Mutational analysis of a nanobody designed against the acetyltransferase YpeA

The target is YpeA, a bacterial acetyltransferase. The site on it combines helices, strands and loops, and presents both polar and hydrophobic side chains to the binder, a 120-residue nanobody. All structures and effects on binding are predicted by computation, and none comes from experiment.

Target sequence: MPIREFCMADYTSVLALWQDAGLELNPSDSFEGLQKKLERDPDLFLVVEEDGQILGALLAGYDGRRGWLYHMAIHPFGQGQGWGKRMLEELEARLKAKGCQKLNLLIEPSYTGAQDFFERLGYRCDELIFMEKWLD

Starting nanobody sequence: DVQLVESGGGLVQAGGSLRLSCAASGFSVSDYAMYWGRQAPGKGREWVSGIYRANGELAYASSVKGRFTISRDNAKNTLYLQMNNLKPEDTALYYCARVDFGPLKSTIYWGQGTQVTVSS

This is the structural model for those sequences.
């Protein structure tokens, strides 16, 4: 199947996909940042590849308490073919095998259609205040 | 007023070459991901080649890699597809596209297409 784990040879293509998709990227998404990510949870960083082209990418993690989906995008020519659902099913199975019972994500309001997509897959939108602080 | 007008299609013998053009108006081609797609008789539309907005990286479908070259001329606001070593299976209506990416859903502005027919 075309779903596999990310490797660093995919970096330029995956970054281009995420950037074009309008995802907010930060220093954790640098070459070195993703290299460190692979040291922790390589099996939770998935791509869809067909004939050498990256058609989708999904970056997630498990902190021992919750799963977290950080970045997910499907190339426009792969959209509408069920790859998003299949990638999430694979991620969910891998998280379950680690003992994870809940997967969380944050959706920027500008990501048109994303909330509906996840709700159709059984995700629930909670009313929470998200707080952040950079620890530079 | 996003408008994409393709040209350069035609009838060509197998092994021959064509260069497709896509004149864009209403936006700058340098500001968006720009793609070529095609639709052969009896098949769905498939992507052929593209230029990513963020880093200008070029992408090609495996069936055309090494034979087709995508490029753009920002001064003329035009996207090109150089097609070499054409095969009968390349016969299709070729479309230029501007793609406004979303992570899971995108808006695609298609041109009307230009016909390429490759005879054996």
């Amino acid at each position: 199947m075309p779903i596999r784990e990310f490797c660093m040879a995919d970096y330029t293509s995956v970054l281009a996909l995420w950037q074009d998709a309008g995802l907010e990227l930060n220093p954790s998404d640098s070459f070195e940042g993703l290299q460190k990510k692979l040291e922790r949870d390589p099996d939770l960083f998935l791509v869809v590849e067909e004939d050498g082209q990256i058609l989708g990418a999904l970056l997630a993690g498990y902190d021992g308490r919750r799963g977290w989906l950080y970045h997910m995008a499907i190339h426009p020519f792969g959209q509408g073919q069920g790859w998003g659902k299949r990638m999430l099913e694979e991620l969910e199975a891998r998280l379950k095998a680690k003992g994870c019972q809940k997967l969380n994500l944050l959706i920027e309001p500008s990501y048109t259609g994303a909330q509906d997509f996840f709700e159709r897959l059984g995700y629930r939108c909670d009313e929470l205040i998200f707080m952040e602080k950079w620890l530079d | 007023d996003v408008q994409l007008v393709e040209s350069g299609g035609g009838l060509v013998q197998a092994g021959g070459s064509l260069r497709l053009s896509c004149a864009a108006s209403g936006f700058s081609v340098s500001d968006y991901a720009m793609y070529w797609g095609r639709q052969a008789p009896g098949k769905g539309r498939e992507w052929v080649s593209g230029i990513y907005r963020a880093n200008g990286e070029l992408a090609y479908a495996s069936s055309v890699k090494g034979r087709f070259t995508i490029s753009r001329d920002n001064a003329k606001n035009t996207l090109y597809l150089q097609m070499n070593n054409l095969k009968p299976e390349d016969t299709a209506l070729y479309y230029c596209a501007r793609v406004d990416f979303g992570p899971l859903k995108s808006t695609i502005y298609w041109g009307q297409g230009t016909q390429v027919t490759v005879s054996s």

Residues are numbered sequentially along each chain, without an antibody numbering scheme. In the starting model, the nanobody's second complementarity-determining region (CDR2) lies along the target helix bearing Ala16, Gln19 and Asp20. CDR1 and the framework meet target His75 and Phe77, while CDR3 reaches across target Pro76 and Gln79 to Met72, Tyr111 and Phe117.

Variant 1. Tyr35Gln, in CDR1, ranks worse than the starting design. The tyrosine hydrogen-bonds to target His75 and rests against both His75 and Phe77, whereas glutamine keeps only the Phe77 contact. An aromatic ring probably fits these two target rings better than a flexible amide does, and Tyr35 stays.

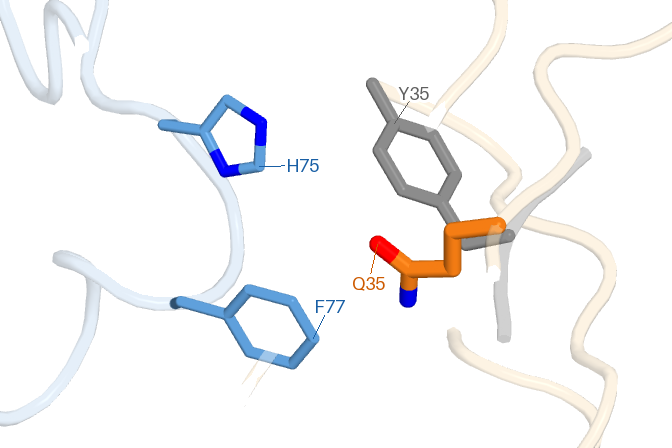
Tyr35Gln beside target His75 and Phe77, with the old side chain in gray, the new one in orange and target residues in blue. These views use one predicted model apiece and draw its polar contacts as dashes; only those that persist from model to model count as bonds in the text.

Variant 2. Lys105Arg, in CDR3, scores about level with the starting design and is not kept. Lysine only grazes target Gln79 and Thr112, while arginine lies against Gly113. The positive charge is conserved, and the new contact brings no evident advantage.

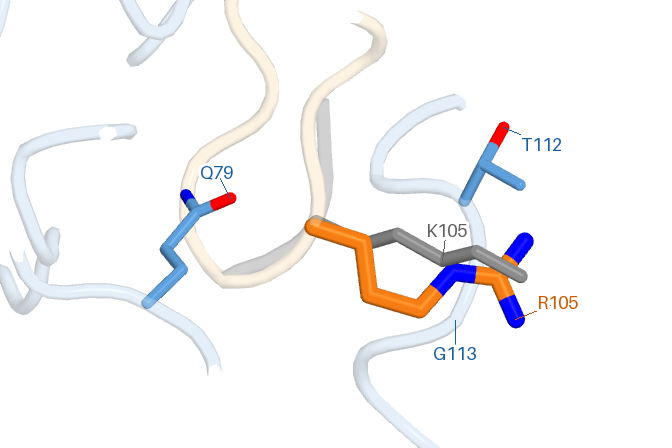
Lys105Arg with target Gln79, Thr112 and Gly113.

Variant 3. Arg53Lys, in CDR2, is computed to be neutral, so the starting design stands. Arginine's hydrogen bond to the backbone of target Gln19 disappears, but lysine still packs against Asp20 and bonds to it through the binder's main chain. The Gln19 bond may be dispensable, or offset by new hydrogen bonds from binder Trp47 and Tyr52.

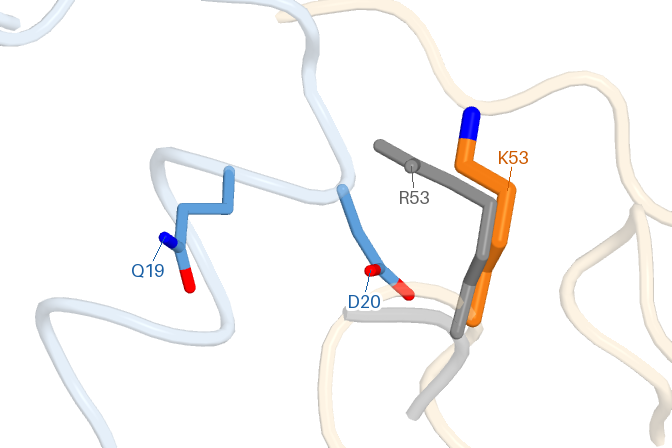
Arg53Lys with target Gln19 and Asp20.

Variant 4. Phe101Tyr, in CDR3, is predicted to impair binding and is dropped. Phenylalanine sits against target Asp20, Ala21, His75 and Pro76. Tyrosine loses the His75 contact, and binder Arg53 no longer packs against Asp20. The added hydroxyl may be too bulky or too polar for this space.

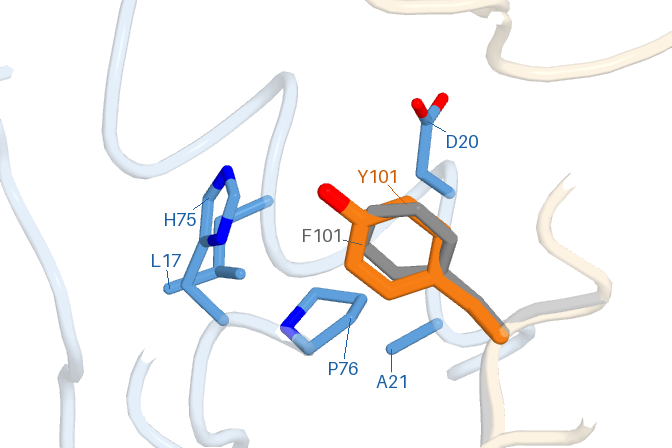
Phe101Tyr among target Leu17, Asp20, Ala21, His75 and Pro76.

Variant 5. Phe101Met ranks better than the starting design and becomes the best design so far. Methionine retains the contacts with target Asp20, Ala21 and Pro76, and binder Tyr52 gains a hydrogen bond to target His75, although some packing is lost elsewhere. Methionine gives up the direct His75 contact just as tyrosine does, so that loss cannot explain their opposite outcomes. A flexible, nonpolar chain plausibly fits here more easily than either ring.

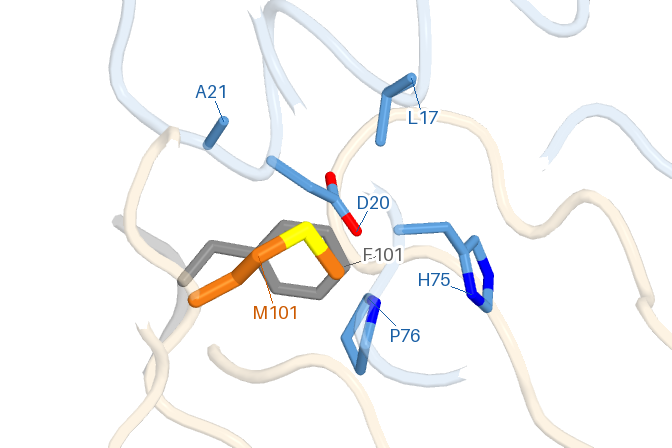
Phe101Met among target Leu17, Asp20, Ala21, His75 and Pro76.

Variant 6. Val29Ile, in CDR1, ranks about the same as the best design so far and is not adopted. Neither side chain makes lasting contact with the target. The hydrogen bond from binder Tyr52 to target His75 disappears without an evident penalty, which suggests that it contributes little.

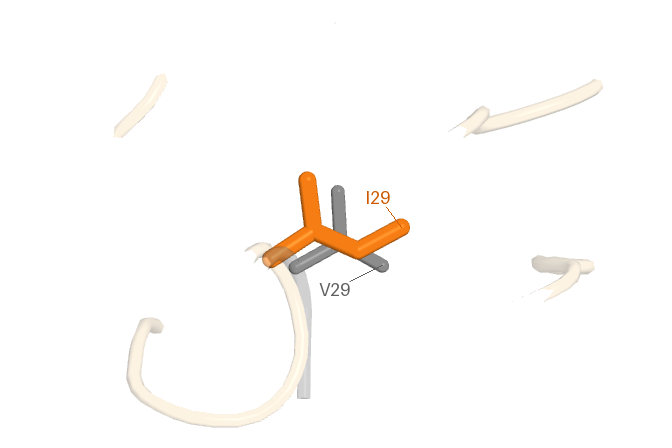
Val29Ile, with no target residue near enough to be drawn.

Variant 7. Pro103Tyr, in CDR3, scores below the best design so far. Proline touches target Ala21, Leu23, Ala73 and Tyr111, and shares a main-chain hydrogen bond with Ile74. Tyrosine keeps Leu23 and Tyr111 and reaches Met72, Ala114 and Phe118, but loses both alanine contacts of the proline and the Ile74 bond. The large ring may gain its hydrophobic contacts at the cost of backbone pairing, and the mutation is discarded.

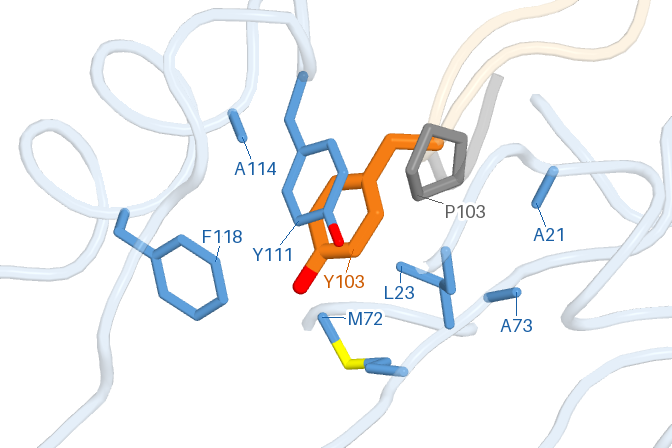
Pro103Tyr with target Ala21, Leu23, Met72, Ala73, Tyr111, Ala114 and Phe118.

Variant 8. Ser106Arg, in CDR3, is computed to be strongly unfavorable and is rejected. Serine hydrogen-bonds to target Gln79 through both its side chain and its backbone. With arginine, the complex cannot be modelled reliably, so the new contacts are unknown. One possibility is that a long, charged side chain cannot fit where the small hydroxyl meets Gln79.

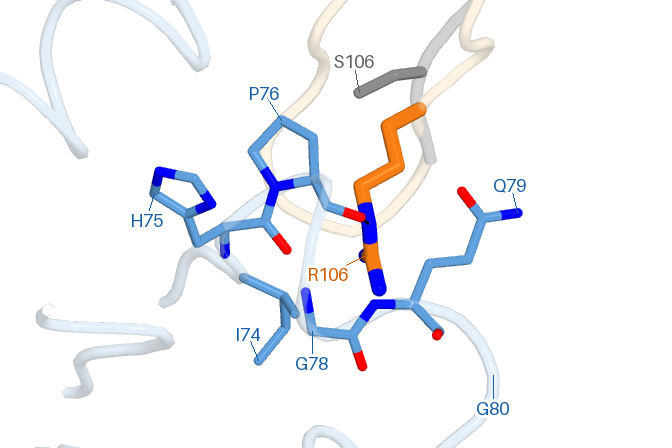
Ser106Arg with target Ile74, His75, Pro76, Gly78, Gln79 and Gly80.

Variant 9. Lys105Thr leaves predicted binding essentially unchanged, and lysine stays. Both residues merely brush target Gln79, and threonine also skims Thr112. The backbone hydrogen bond from binder Gly102 to Gln79 is lost, but neither that bond nor the charge at position 105 appears to matter much.

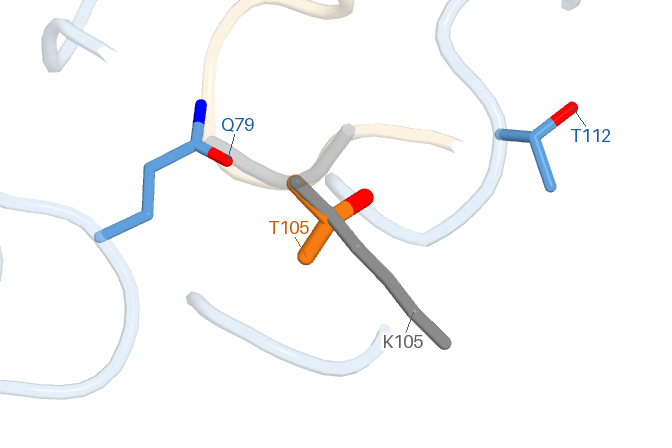
Lys105Thr with target Gln79 and Thr112.

Variant 10. Pro103Met is predicted to improve binding and joins Phe101Met in the best design so far. Methionine trades proline's contacts with target Ala21, Leu23 and Ala73 for one with Met72, while staying against Tyr111. Unlike tyrosine at this position, it preserves the main-chain hydrogen bond with target Ile74. Its flexibility probably lets it reach the hydrophobic surface without disturbing that pairing. Binder Gly102 loses its bond to target Gln79 here too.

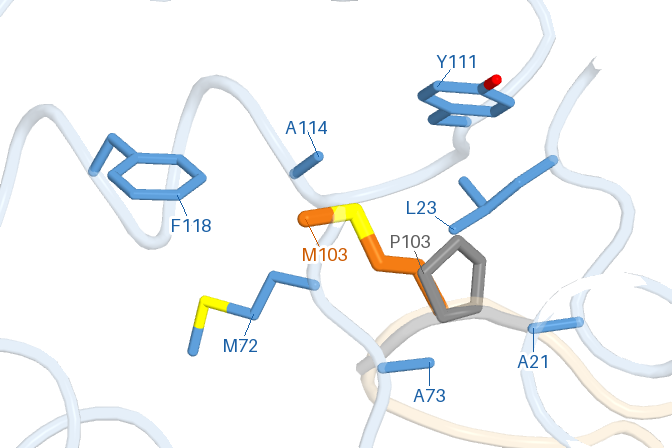
Pro103Met with target Ala21, Leu23, Met72, Ala73, Tyr111, Ala114 and Phe118.

Variant 11. Gly102Phe, between the two CDR3 methionines, ranks far worse than the best design so far and is dropped. Glycine makes only glancing contact with target Ala21, Ile74 and Gln79, and phenylalanine does likewise with Ala21 and Gln79. New backbone hydrogen bonds even appear elsewhere, so the contacts do not explain the decline. The loop may need a conformation that glycine adopts more readily.

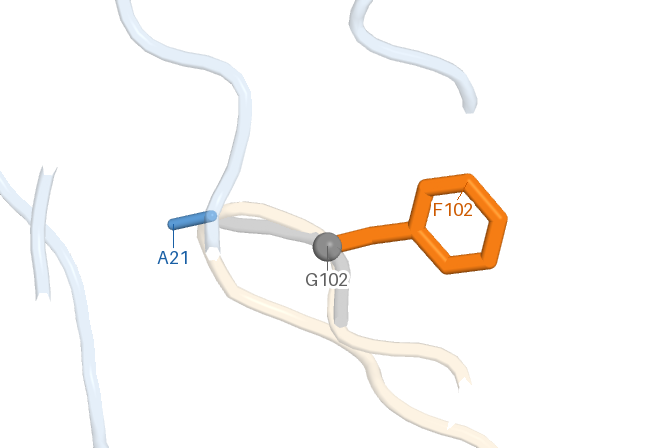
Gly102Phe beside target Ala21.

Variant 12. Tyr35Gln, now made in the design with both methionines, scores far below the best design so far. This time glutamine keeps the hydrogen bond to target His75 as well as the Phe77 contact, but again fails to pack against His75. That packing is lost in both Tyr35Gln variants, which suggests that a hydrogen bond alone cannot stand in for the ring. Tyr35 is retained.

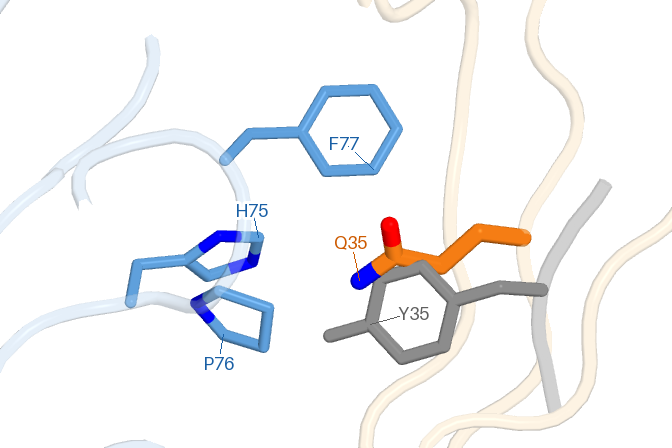
Tyr35Gln with target His75, Pro76 and Phe77.

Variant 13. Gly102Lys is predicted to impair binding severely, so glycine remains. Like glycine, lysine hardly engages target Ala21, Ile74 or Gln79. Farther away, binder Ser62 loses its packing against target Asp51, and binder Trp47 and Tyr52 gain contacts with target Gln53. The local contacts offer no clear cause, but large penalties for both an aromatic and a charged residue point to a need for glycine's small size or backbone freedom.

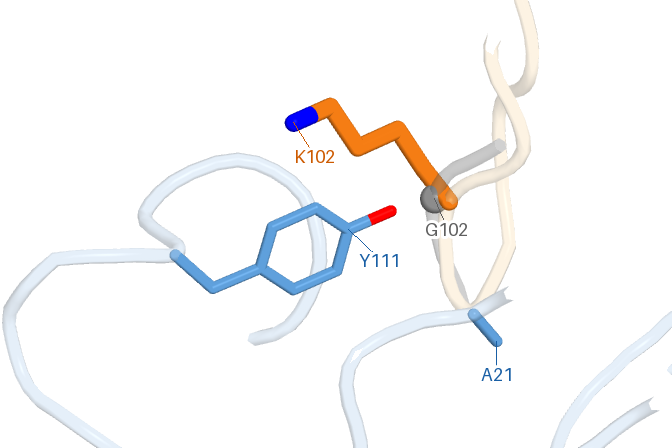
Gly102Lys with target Ala21 and Tyr111.

Variant 14. Tyr52Asn, in CDR2, is computed to be favorable and is carried into the best design so far. Tyrosine covers target Ala16, Leu17, Asp20 and His75 and hydrogen-bonds to His75, whereas asparagine packs only against Asp20. Other binder residues gain contacts, however: Ala54 with target Ala16, Met101 with Leu17, and Tyr35 with Pro76. Removing the bulky ring may let the surrounding loops settle more closely onto the target.

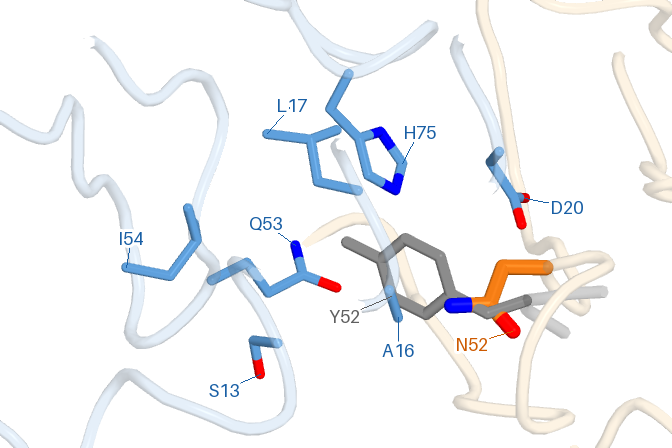
Tyr52Asn with target Ser13, Ala16, Leu17, Asp20, Gln53, Ile54 and His75.

Variant 15. Lys105Arg, repeated in the design with Asn52, ranks on a par with the best design so far and is not kept. Lysine lightly touches target Gln79, while arginine lies near the similarly charged target Arg120. Any repulsion has no evident effect on the outcome, consistent with a tolerant position at the edge of the interface.

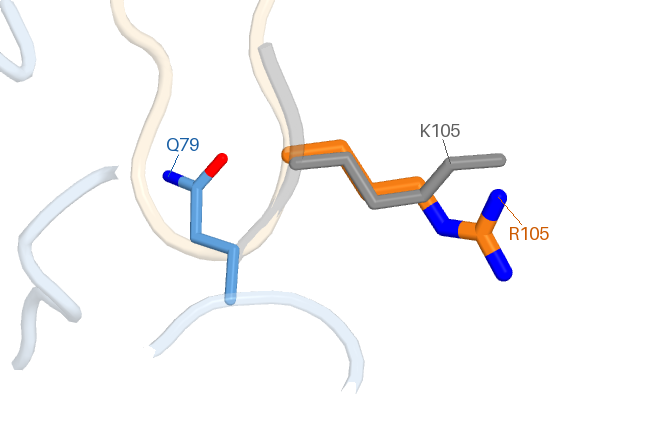
Lys105Arg beside target Gln79.

The best design overall is variant 14, which carries Tyr52Asn, Phe101Met and Pro103Met. It ranks far better than the starting design, and its interface is predicted with confidence.

Final nanobody sequence: DVQLVESGGGLVQAGGSLRLSCAASGFSVSDYAMYWGRQAPGKGREWVSGINRANGELAYASSVKGRFTISRDNAKNTLYLQMNNLKPEDTALYYCARVDMGMLKSTIYWGQGTQVTVSS

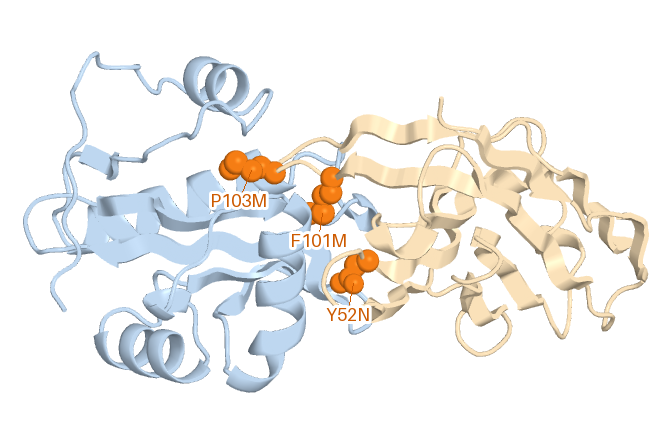
The final complex, with the target in pale blue, the binder in pale orange and the side chains that differ from the start as orange spheres.

Against this site, the predictions favor a CDR3 with flexible, nonpolar side chains on either side of a glycine. Binder Met101 fits against target Leu17, Asp20, Ala21 and Pro76. Binder Met103 meets target Leu23, Met72 and Tyr111 in the final model, while its backbone stays paired with Ile74. The predictions also favor the aromatic Tyr35 against target His75, Pro76 and Phe77, and the small, polar Ser106 bonded to target Gln79. In CDR2, the compact Asn52 is preferred to tyrosine, next to the backbone hydrogen bonds from binder Arg53 and Ala54 to target Asp20. Binder Trp47 and Leu104 add packing against target Phe77 and Phe117, respectively, although no variant tests them.

The changes to avoid, according to the predictions, are a large side chain at binder position 102, arginine at 106, tyrosine at 101 or 103, and glutamine at 35. The substitutions tried at 29, 53 and 105 make little difference. Overall, the models appear to favor side chains that fit the available space and preserve the backbone pairing with target Ile74 over those that simply touch more of the target.